Designing an antibody against a Weaselvirus minor tail protein

The target is the Weaselvirus minor tail protein, or possibly one domain of it: MRNEPFIGERFPVSEFTQSDIGAYIRFPWKSKEGQLHLIVTGELRQISYNSSEVHLNLVGISHEYGDLEEFTFPSGFEVEIVDPKEPGLI

The starting antibody Fv, with each chain numbered sequentially: VH: QVQLQESGPGLVKPSETLSLTCTVSGGSISDRNVQWGWIRQPPGKGLEWIGSIYVDVVDFYNPSLKSRVTISVDTSKNQFSLKMNSMTAADTAVYYCARLSFAKGPSRREGYGHYFDYWGQGTLVTVSS VL: QSALTQPPSVSGAPGQRVAISCTGSSANIGRYSGVHWYQQLPRTAPKLLIYGNSKRASGVPDRFSGSQSGTSASLVITGLQPEDEADYFCQSYDSSSESQVFGTGTKVTVL

Predicted complex (target, then binder):
């Protein structure tokens, strides 16, 4: 029997596949130069890999037509699965 | 192969800032697939994770300590450091640096989280007036 | 209190089997993380013993084994030897405290 995803699950980015497109994820991040500490929340729209990195392309939860924003992760990095209707996300 | 060694003062006065450095040898601190972290152990007691960092990606901190802890990296020296403000007697402990690795599970969506695969030998920090 | 609870001590004669439990909750073991185990000899740093519930670290004898079931885990030492006398800690991620958490620790005594 296959495990079902759950809200709050810590999901390793290396395990995303096309079946996970549309998932809502949240993760901490540092801006370029490291000056800002961010909490990023977005909808997963594209996944690509190279030998050691995972590239996720996200849009904002309230932005159906927004440009994709790419984030590059180490393969063991874990993101939180979130409910897009969670208070405070919009 | 990978070896870690803590350095820094063994005695800190109350309210002052602790600064410790961990020197990494036998491996690169810039390895994108590991984290570098700090753990402490009060004498005769258990282990407490302080924080850890994916270099140039993100820092993670124990929320109970987050307001007074910073981890930083000096890639040119293959070192990372701990700075902890406002030290008190309760902060007296052996401080360890360590490397963290991700544990893959046996099937899809089964990650087993991060574990500490290499540790420094530890340095005792006493907070005393 | 601690999110991962272990018995304070266990003991066994040389050659016997001891088991150390690590009791967690739905906020950590299983749903959010596997369990990892460390051995700490007196006045030394902890050393990785088991990671990912059951995988032995390099150089660890196969008399050490680990398992996880539900929200709990177990470390088993078979063929107990005098050099196994040490403190043993489990570790997992705990979602409620948003932290890497170590168990309360178990002293193994070889009789």

Every structure here is modelled, and every verdict on binding is a prediction drawn from such a model, not a measurement.

1. Problem: If we make heavy V57I and D59E in CDR-H2, do we lose predicted affinity? Solution: No, we gain it, and this design becomes the baseline. Heavy Ile57 keeps valine's packing on target Trp29 and Pro74 and its backbone hydrogen bond with Lys30, but leaves Phe77. Heavy Glu59, like aspartate, forms a salt bridge with target Lys30. The longer side chains may fit better, though neither can be credited alone.

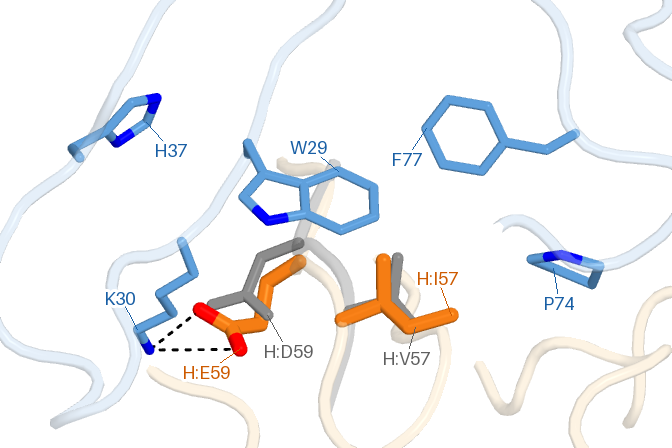
Heavy V57I and D59E near target Trp29, Lys30, Pro74 and Phe77, with old side chains gray, new ones orange and target residues blue. In every panel, a dashed line is a polar contact in that particular model; the text counts only contacts that most of the models share.

2. Problem: Would you expect heavy R32K in CDR-H1 and Y54F in CDR-H2 to help engage the target? Solution: No, they should hinder engagement. Heavy Lys32 keeps the salt bridge to target Glu53, and heavy Phe54 still rests on target Pro74 and Phe77. These similar contacts leave the decline unexplained, so the arginine's broader charged group or the tyrosine's hydroxyl may matter subtly.

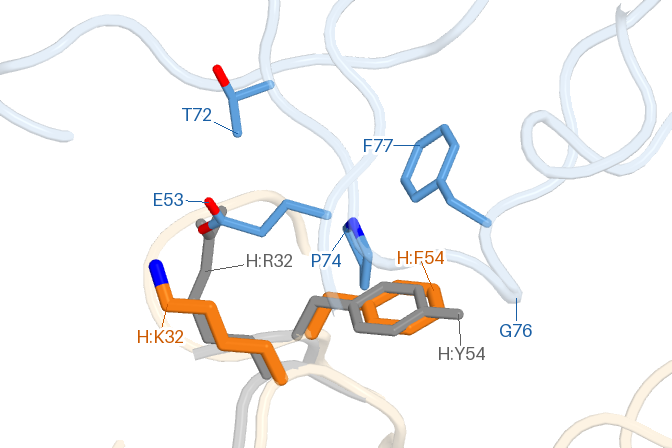
Heavy R32K and Y54F beside target Glu53, Pro74 and Phe77.

3. Problem: What's the binding outcome of heavy Y54A and V58I with light Y32L? Solution: A large predicted reduction, with no reliable model of the complex. In the baseline, heavy Tyr54 covers target Pro74 and Phe77, heavy Val58 meets target Pro28, Trp29 and Phe77, and light Tyr32 in CDR-L1 touches target Gly8. Removing either ring or crowding position 58 could be responsible.

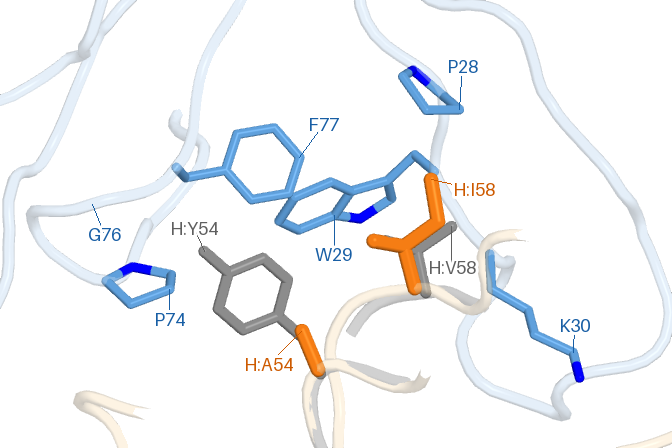
Heavy Y54A and V58I laid onto the earlier pose, near target Pro28, Trp29, Pro74 and Phe77.

4. Problem: Is binding preserved in the heavy F102H variant? Solution: It is predicted to be preserved and improved, giving a new baseline. In CDR-H3, heavy Phe102 lies against target Pro12, Gly76 and Glu78. Histidine gives up Pro12 but adds a hydrogen bond to Glu78, suggesting that a polar ring better suits this acidic neighbor. Heavy Arg108 also gains a salt bridge to target Glu9, while heavy Arg109 loses one to target Asp20.

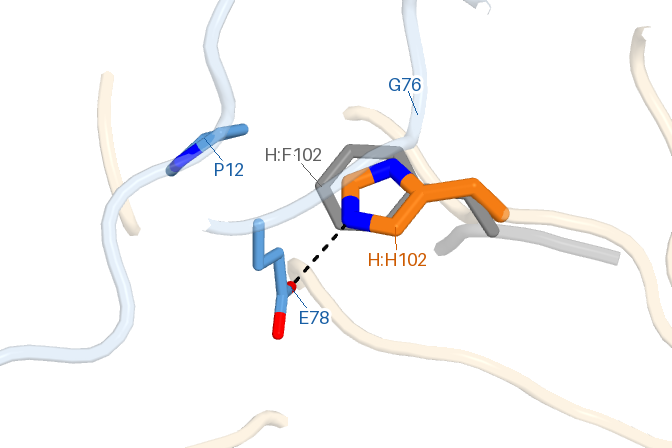
Heavy F102H beside target Pro12, Gly76 and Glu78.

5. Problem: Were the binder to carry heavy H114Y in CDR-H3, how would it fare? Solution: Likely far worse than the baseline. Heavy His114 bonds to the backbone of target Gly76 and rests on Glu78. Tyrosine does both and also bonds to the Glu78 backbone, so local contacts don't explain the drop. The larger ring may disturb the loop, since heavy Arg108 loses its links to target Asn3 and Glu9.

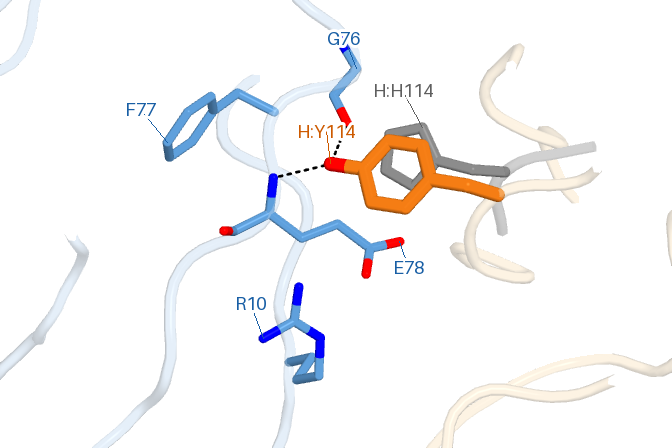
Heavy H114Y beside target Gly76, Phe77 and Glu78.

6. Problem: After the heavy E59Q swap, does predicted binding go down? Solution: Yes, it goes down sharply. Heavy Glu59 lies along target Lys30 and pairs with its charge, whereas glutamine only grazes Lys30 and His37. Because the two side chains are nearly the same size, the lost negative charge is the likely cause.

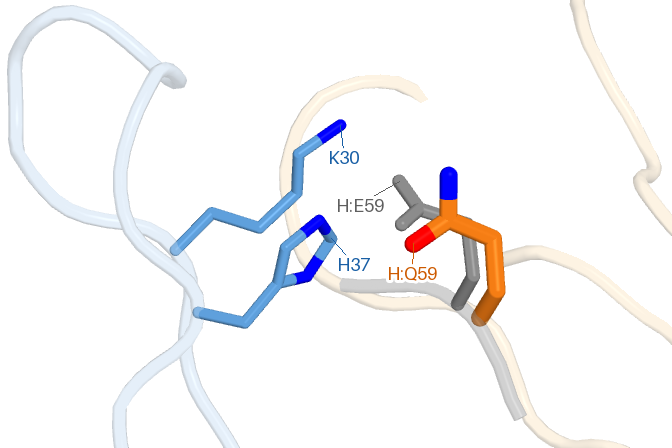
Heavy E59Q beside target Lys30 and His37.

7. Problem: If we make heavy I57Y and V58K with light Y32I, do we lose affinity? Solution: Yes, predicted affinity falls steeply, and no dependable pose emerges. Baseline heavy Ile57 and Val58 sit on the nonpolar target patch of Pro28, Trp29, Pro74 and Phe77, while light Tyr32 touches target Phe6. A bulky ring and a charge may suit that patch poorly, but the swaps cannot be separated here.

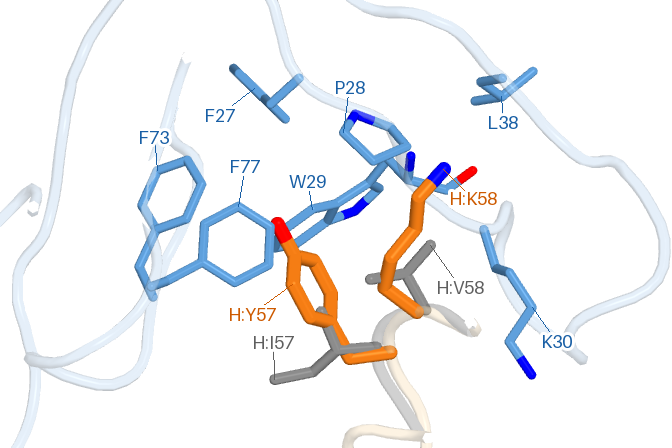
Heavy I57Y and V58K laid onto the earlier pose, near target Pro28, Trp29, Lys30 and Phe77.

8. Problem: Would you expect heavy N33D in CDR-H1 to help engage the target? Solution: No, predicted engagement seems unaffected, and the baseline stays. Asparagine and aspartate both just brush target Ser52, Pro74 and Ser75. The added charge has no positive partner among them, which probably explains why it matters little.

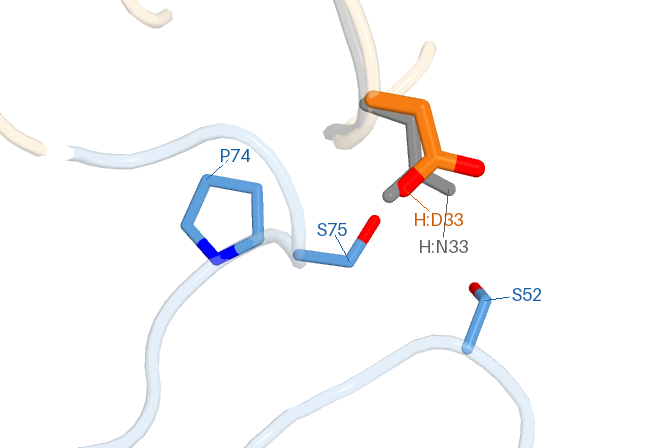
Heavy N33D near target Ser52, Pro74 and Ser75.

9. Problem: What's the binding outcome of heavy I57V and H102F, which restore the starting residues? Solution: A large predicted reduction. Heavy Val57 regains target Phe77 and heavy Phe102 regains target Pro12, but the hydrogen bond from position 102 to target Glu78 disappears. This agrees with design 4 on the value of histidine, while valine's share remains uncertain.

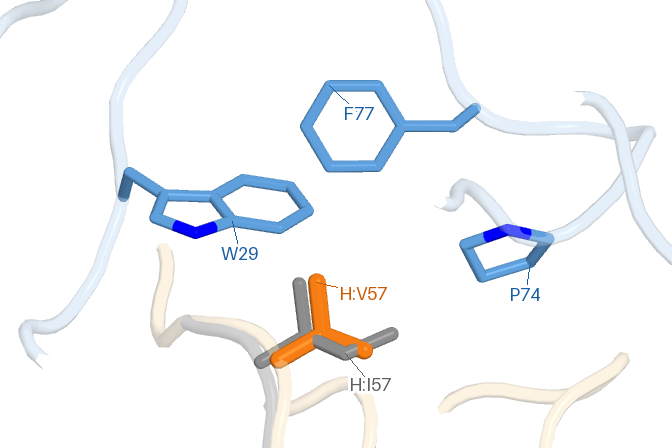
Heavy I57V beside target Trp29, Pro74 and Phe77.

10. Problem: Is binding preserved with heavy F60L and light Y93W? Solution: No, it is predicted to be reduced. At the end of CDR-H2, heavy Phe60 covers target Pro28 and Phe77, while leucine hardly reaches Pro28. In CDR-L3, light Trp93 leans on target Arg10 as tyrosine does. The lost heavy-chain ring is the more visible suspect, though either swap could contribute.

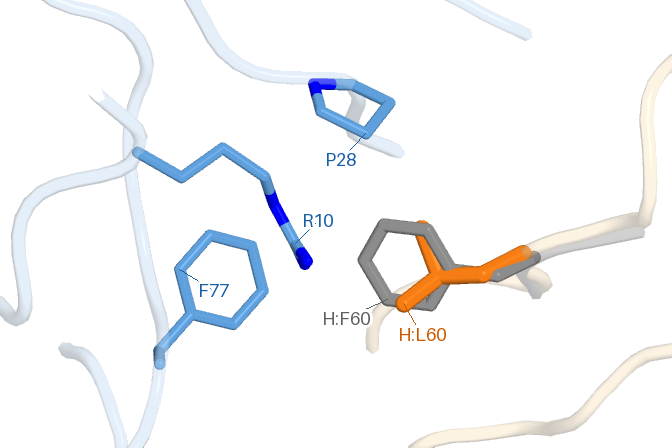
Heavy F60L with target Arg10, Pro28 and Phe77.

11. Problem: Were the binder to carry heavy Y54R and light Y93F, how would it fare? Solution: Likely far worse than the baseline, with no trustworthy placement on the target. Arginine replaces the heavy-chain ring on target Pro74 and Phe77 with a flexible, charged group, a plausible mismatch. Light Tyr93, which rests on target Arg10, loses only its hydroxyl, but that may count too.

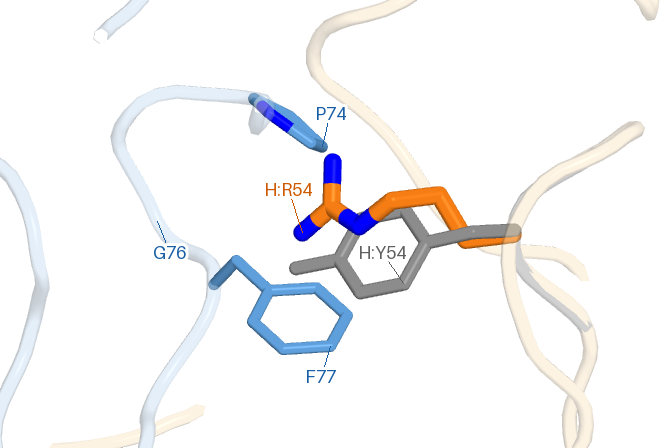
Heavy Y54R laid onto the earlier pose, beside target Pro74, Gly76 and Phe77.

12. Problem: After heavy R32N, F60W and R109T, does predicted binding go down? Solution: Yes, it drops greatly, and the complex cannot be modelled with confidence. The baseline's heavy Arg32 and Arg109 form salt bridges with target Glu53 and Glu9, respectively, which neutral replacements cannot do. Tryptophan may also be too large where heavy Phe60 meets target Pro28 and Phe77.

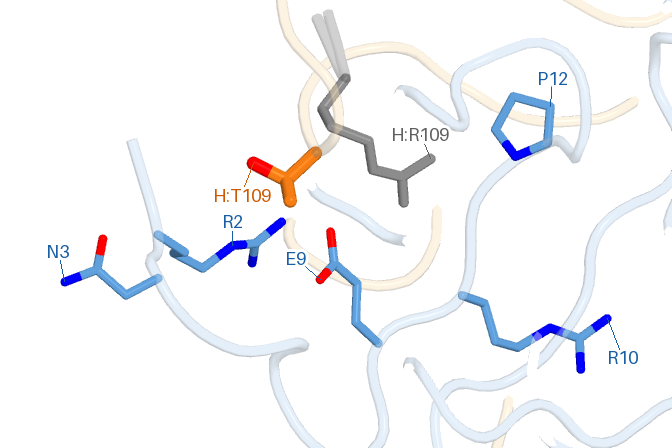
Heavy R109T with target Arg2, Asn3, Glu9, Arg10 and Pro12.

13. Problem: If we make heavy G113H in CDR-H3, do we lose affinity? Solution: Yes, predicted affinity falls a long way. Heavy Gly113 only skims target Glu78, and histidine finds no stable partner. Meanwhile, heavy His102 loses its hold on Glu78. The loop may need glycine's small size or backbone freedom to position its neighbors.

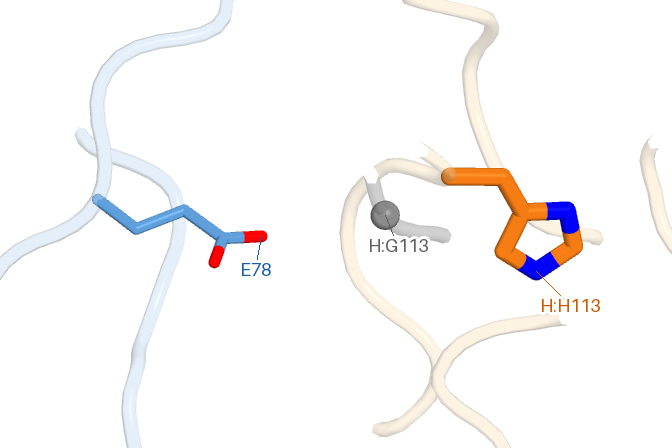
Heavy G113H near target Glu78.

14. Problem: Would you expect heavy Y54T and K104R to help engage the target? Solution: No, they should hinder engagement severely. In CDR-H3, heavy Lys104 scarcely meets target Ser14, whereas arginine reaches target Phe6 and forms a salt bridge with Glu9. However, the binder sits in a different pose, and heavy Thr54 has no lasting contact. The new bridge probably cannot make up for tyrosine's lost packing on target Pro74 and Phe77.

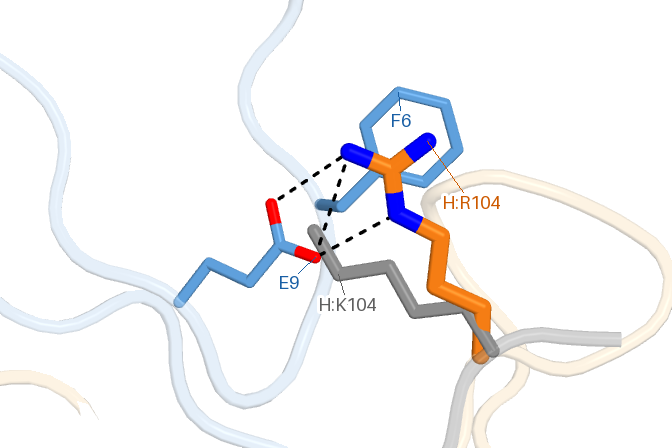
Heavy K104R beside target Phe6 and Glu9, with the old binder laid onto the new pose.

15. Problem: What's the binding outcome of heavy V58W, H102R and R109W? Solution: A large predicted reduction, without a credible pose. Tryptophan may overfill heavy Val58's place against target Pro28, Trp29 and Phe77. The other swaps replace heavy His102, which bonds to target Glu78, and remove heavy Arg109's charge opposite target Glu9. Any of these could be costly.

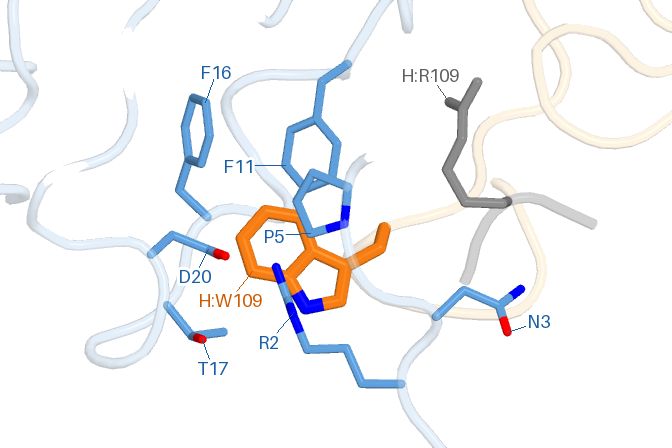
Heavy R109W laid onto the earlier pose, near target Asn3, Pro5, Phe11 and Asp20.

16. Problem: Is binding preserved with heavy R108H and R109G in CDR-H3? Solution: No, predicted binding is reduced. Both arginines form salt bridges with target Glu9 in the baseline. Heavy His108 instead bonds to target Asp20 and the Glu15 backbone, while heavy Gly109 makes only glancing contacts. Heavy Tyr112 also loses target Pro12 and Glu15. This acidic region seems to prefer a positively charged loop.

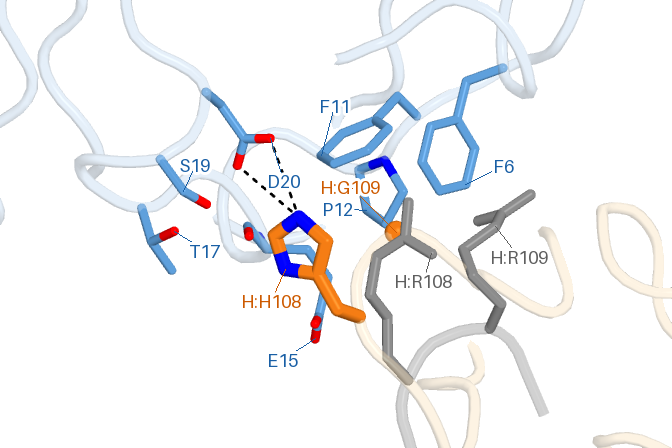
Heavy R108H and R109G near target Phe11, Glu15, Thr17 and Asp20.

17. Problem: Were the binder to carry heavy V58A and Y112H with light Y32I, how would it fare? Solution: Likely better than the baseline, which it replaces. Heavy Ala58 leaves target Trp29 but keeps Pro28 and Phe77. In CDR-H3, heavy His112 retains packing on target Pro12 and Glu15, though without tyrosine's hydrogen bond to Glu15. Light Ile32 extends its contacts from target Phe6 to Glu9 and Phe11, and its backbone bonds to Glu9. Heavy Tyr54 gains a bond to the target Gly76 backbone. Smaller side chains may allow closer seating, but no swap is isolated. Light Y32I also appears in design 7, so the heavy swaps probably cause that decline.

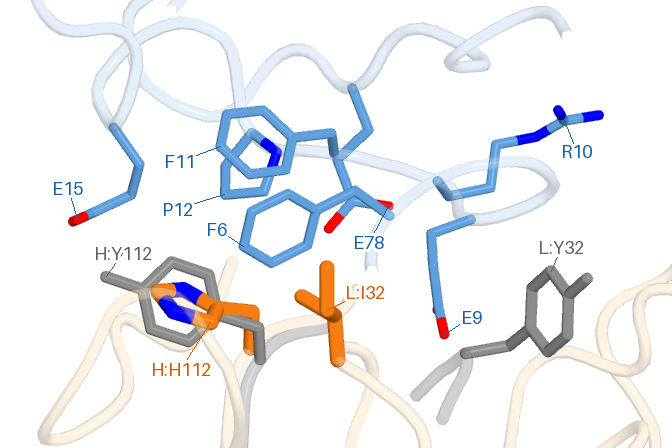
Light Y32I and heavy Y112H near target Phe6, Glu9, Phe11, Pro12 and Glu15, with the old binder laid onto the new pose.

18. Problem: After heavy R108Y and H114L, does predicted binding go down? Solution: Yes, it goes down markedly. Heavy Tyr108 touches target Phe6, Phe11 and Glu15, but loses arginine's salt bridge to Asp20 and its bond to the Glu15 backbone. Heavy Leu114 cannot reproduce histidine's bond to the target Gly76 backbone and has little contact with Glu78. Nonpolar packing appears to be a poor substitute for these polar links.

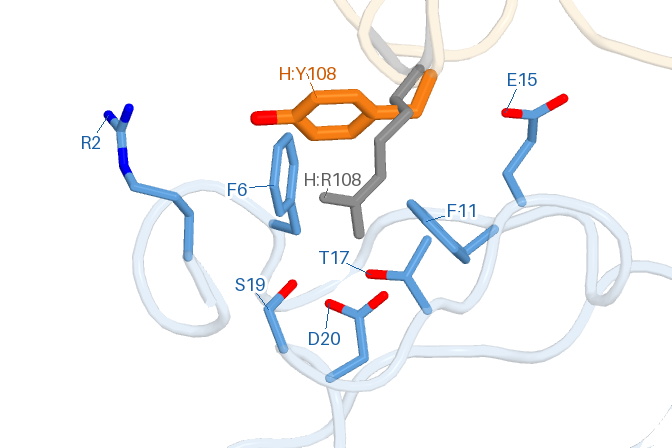
Heavy R108Y near target Phe6, Phe11, Glu15 and Asp20.

Design 17 is the best overall, with a confidently modelled interface and far better predicted binding than the start. It carries heavy V57I, V58A, D59E, F102H and Y112H, plus light Y32I: VH: QVQLQESGPGLVKPSETLSLTCTVSGGSISDRNVQWGWIRQPPGKGLEWIGSIYVDIAEFYNPSLKSRVTISVDTSKNQFSLKMNSMTAADTAVYYCARLSHAKGPSRREGHGHYFDYWGQGTLVTVSS VL: QSALTQPPSVSGAPGQRVAISCTGSSANIGRISGVHWYQQLPRTAPKLLIYGNSKRASGVPDRFSGSQSGTSASLVITGLQPEDEADYFCQSYDSSSESQVFGTGTKVTVL

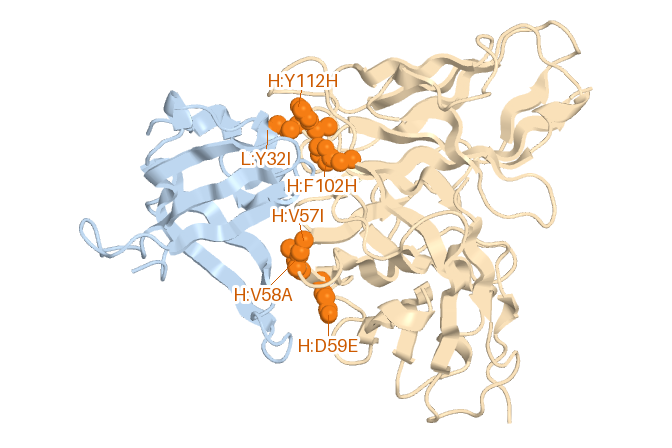
The final complex, with the target pale blue, the binder pale orange and side chains that differ from the start as orange spheres.

On the target's nonpolar patch of Pro28, Trp29, Pro74 and Phe77, the predictions favor aromatic heavy Tyr54 and Phe60 around aliphatic Ile57 and small Ala58. Every design that replaces heavy Tyr54 or enlarges heavy position 58 fares worse, although always alongside other swaps.

Around that patch, they favor complementary charges: an acid at heavy 59 for target Lys30, and arginine at heavy 32 for target Glu53. Near target Gly76 and Glu78, they favor hydrogen-bonding histidines at heavy 102 and 114, with glycine at 113.

The target stretch from Phe6 to Asp20 is best served in these models by a positive CDR-H3, with heavy Lys104 facing target Glu15 and heavy Arg108 facing target Asp20. Heavy Arg109 and His112 and light Ile32 add packing, while light Arg31 pairs with target Glu9 and light Tyr93 with target Arg10. The clearest things to avoid, each shown by a single swap, are neutralizing heavy Glu59 and adding bulk at heavy 113 or 114.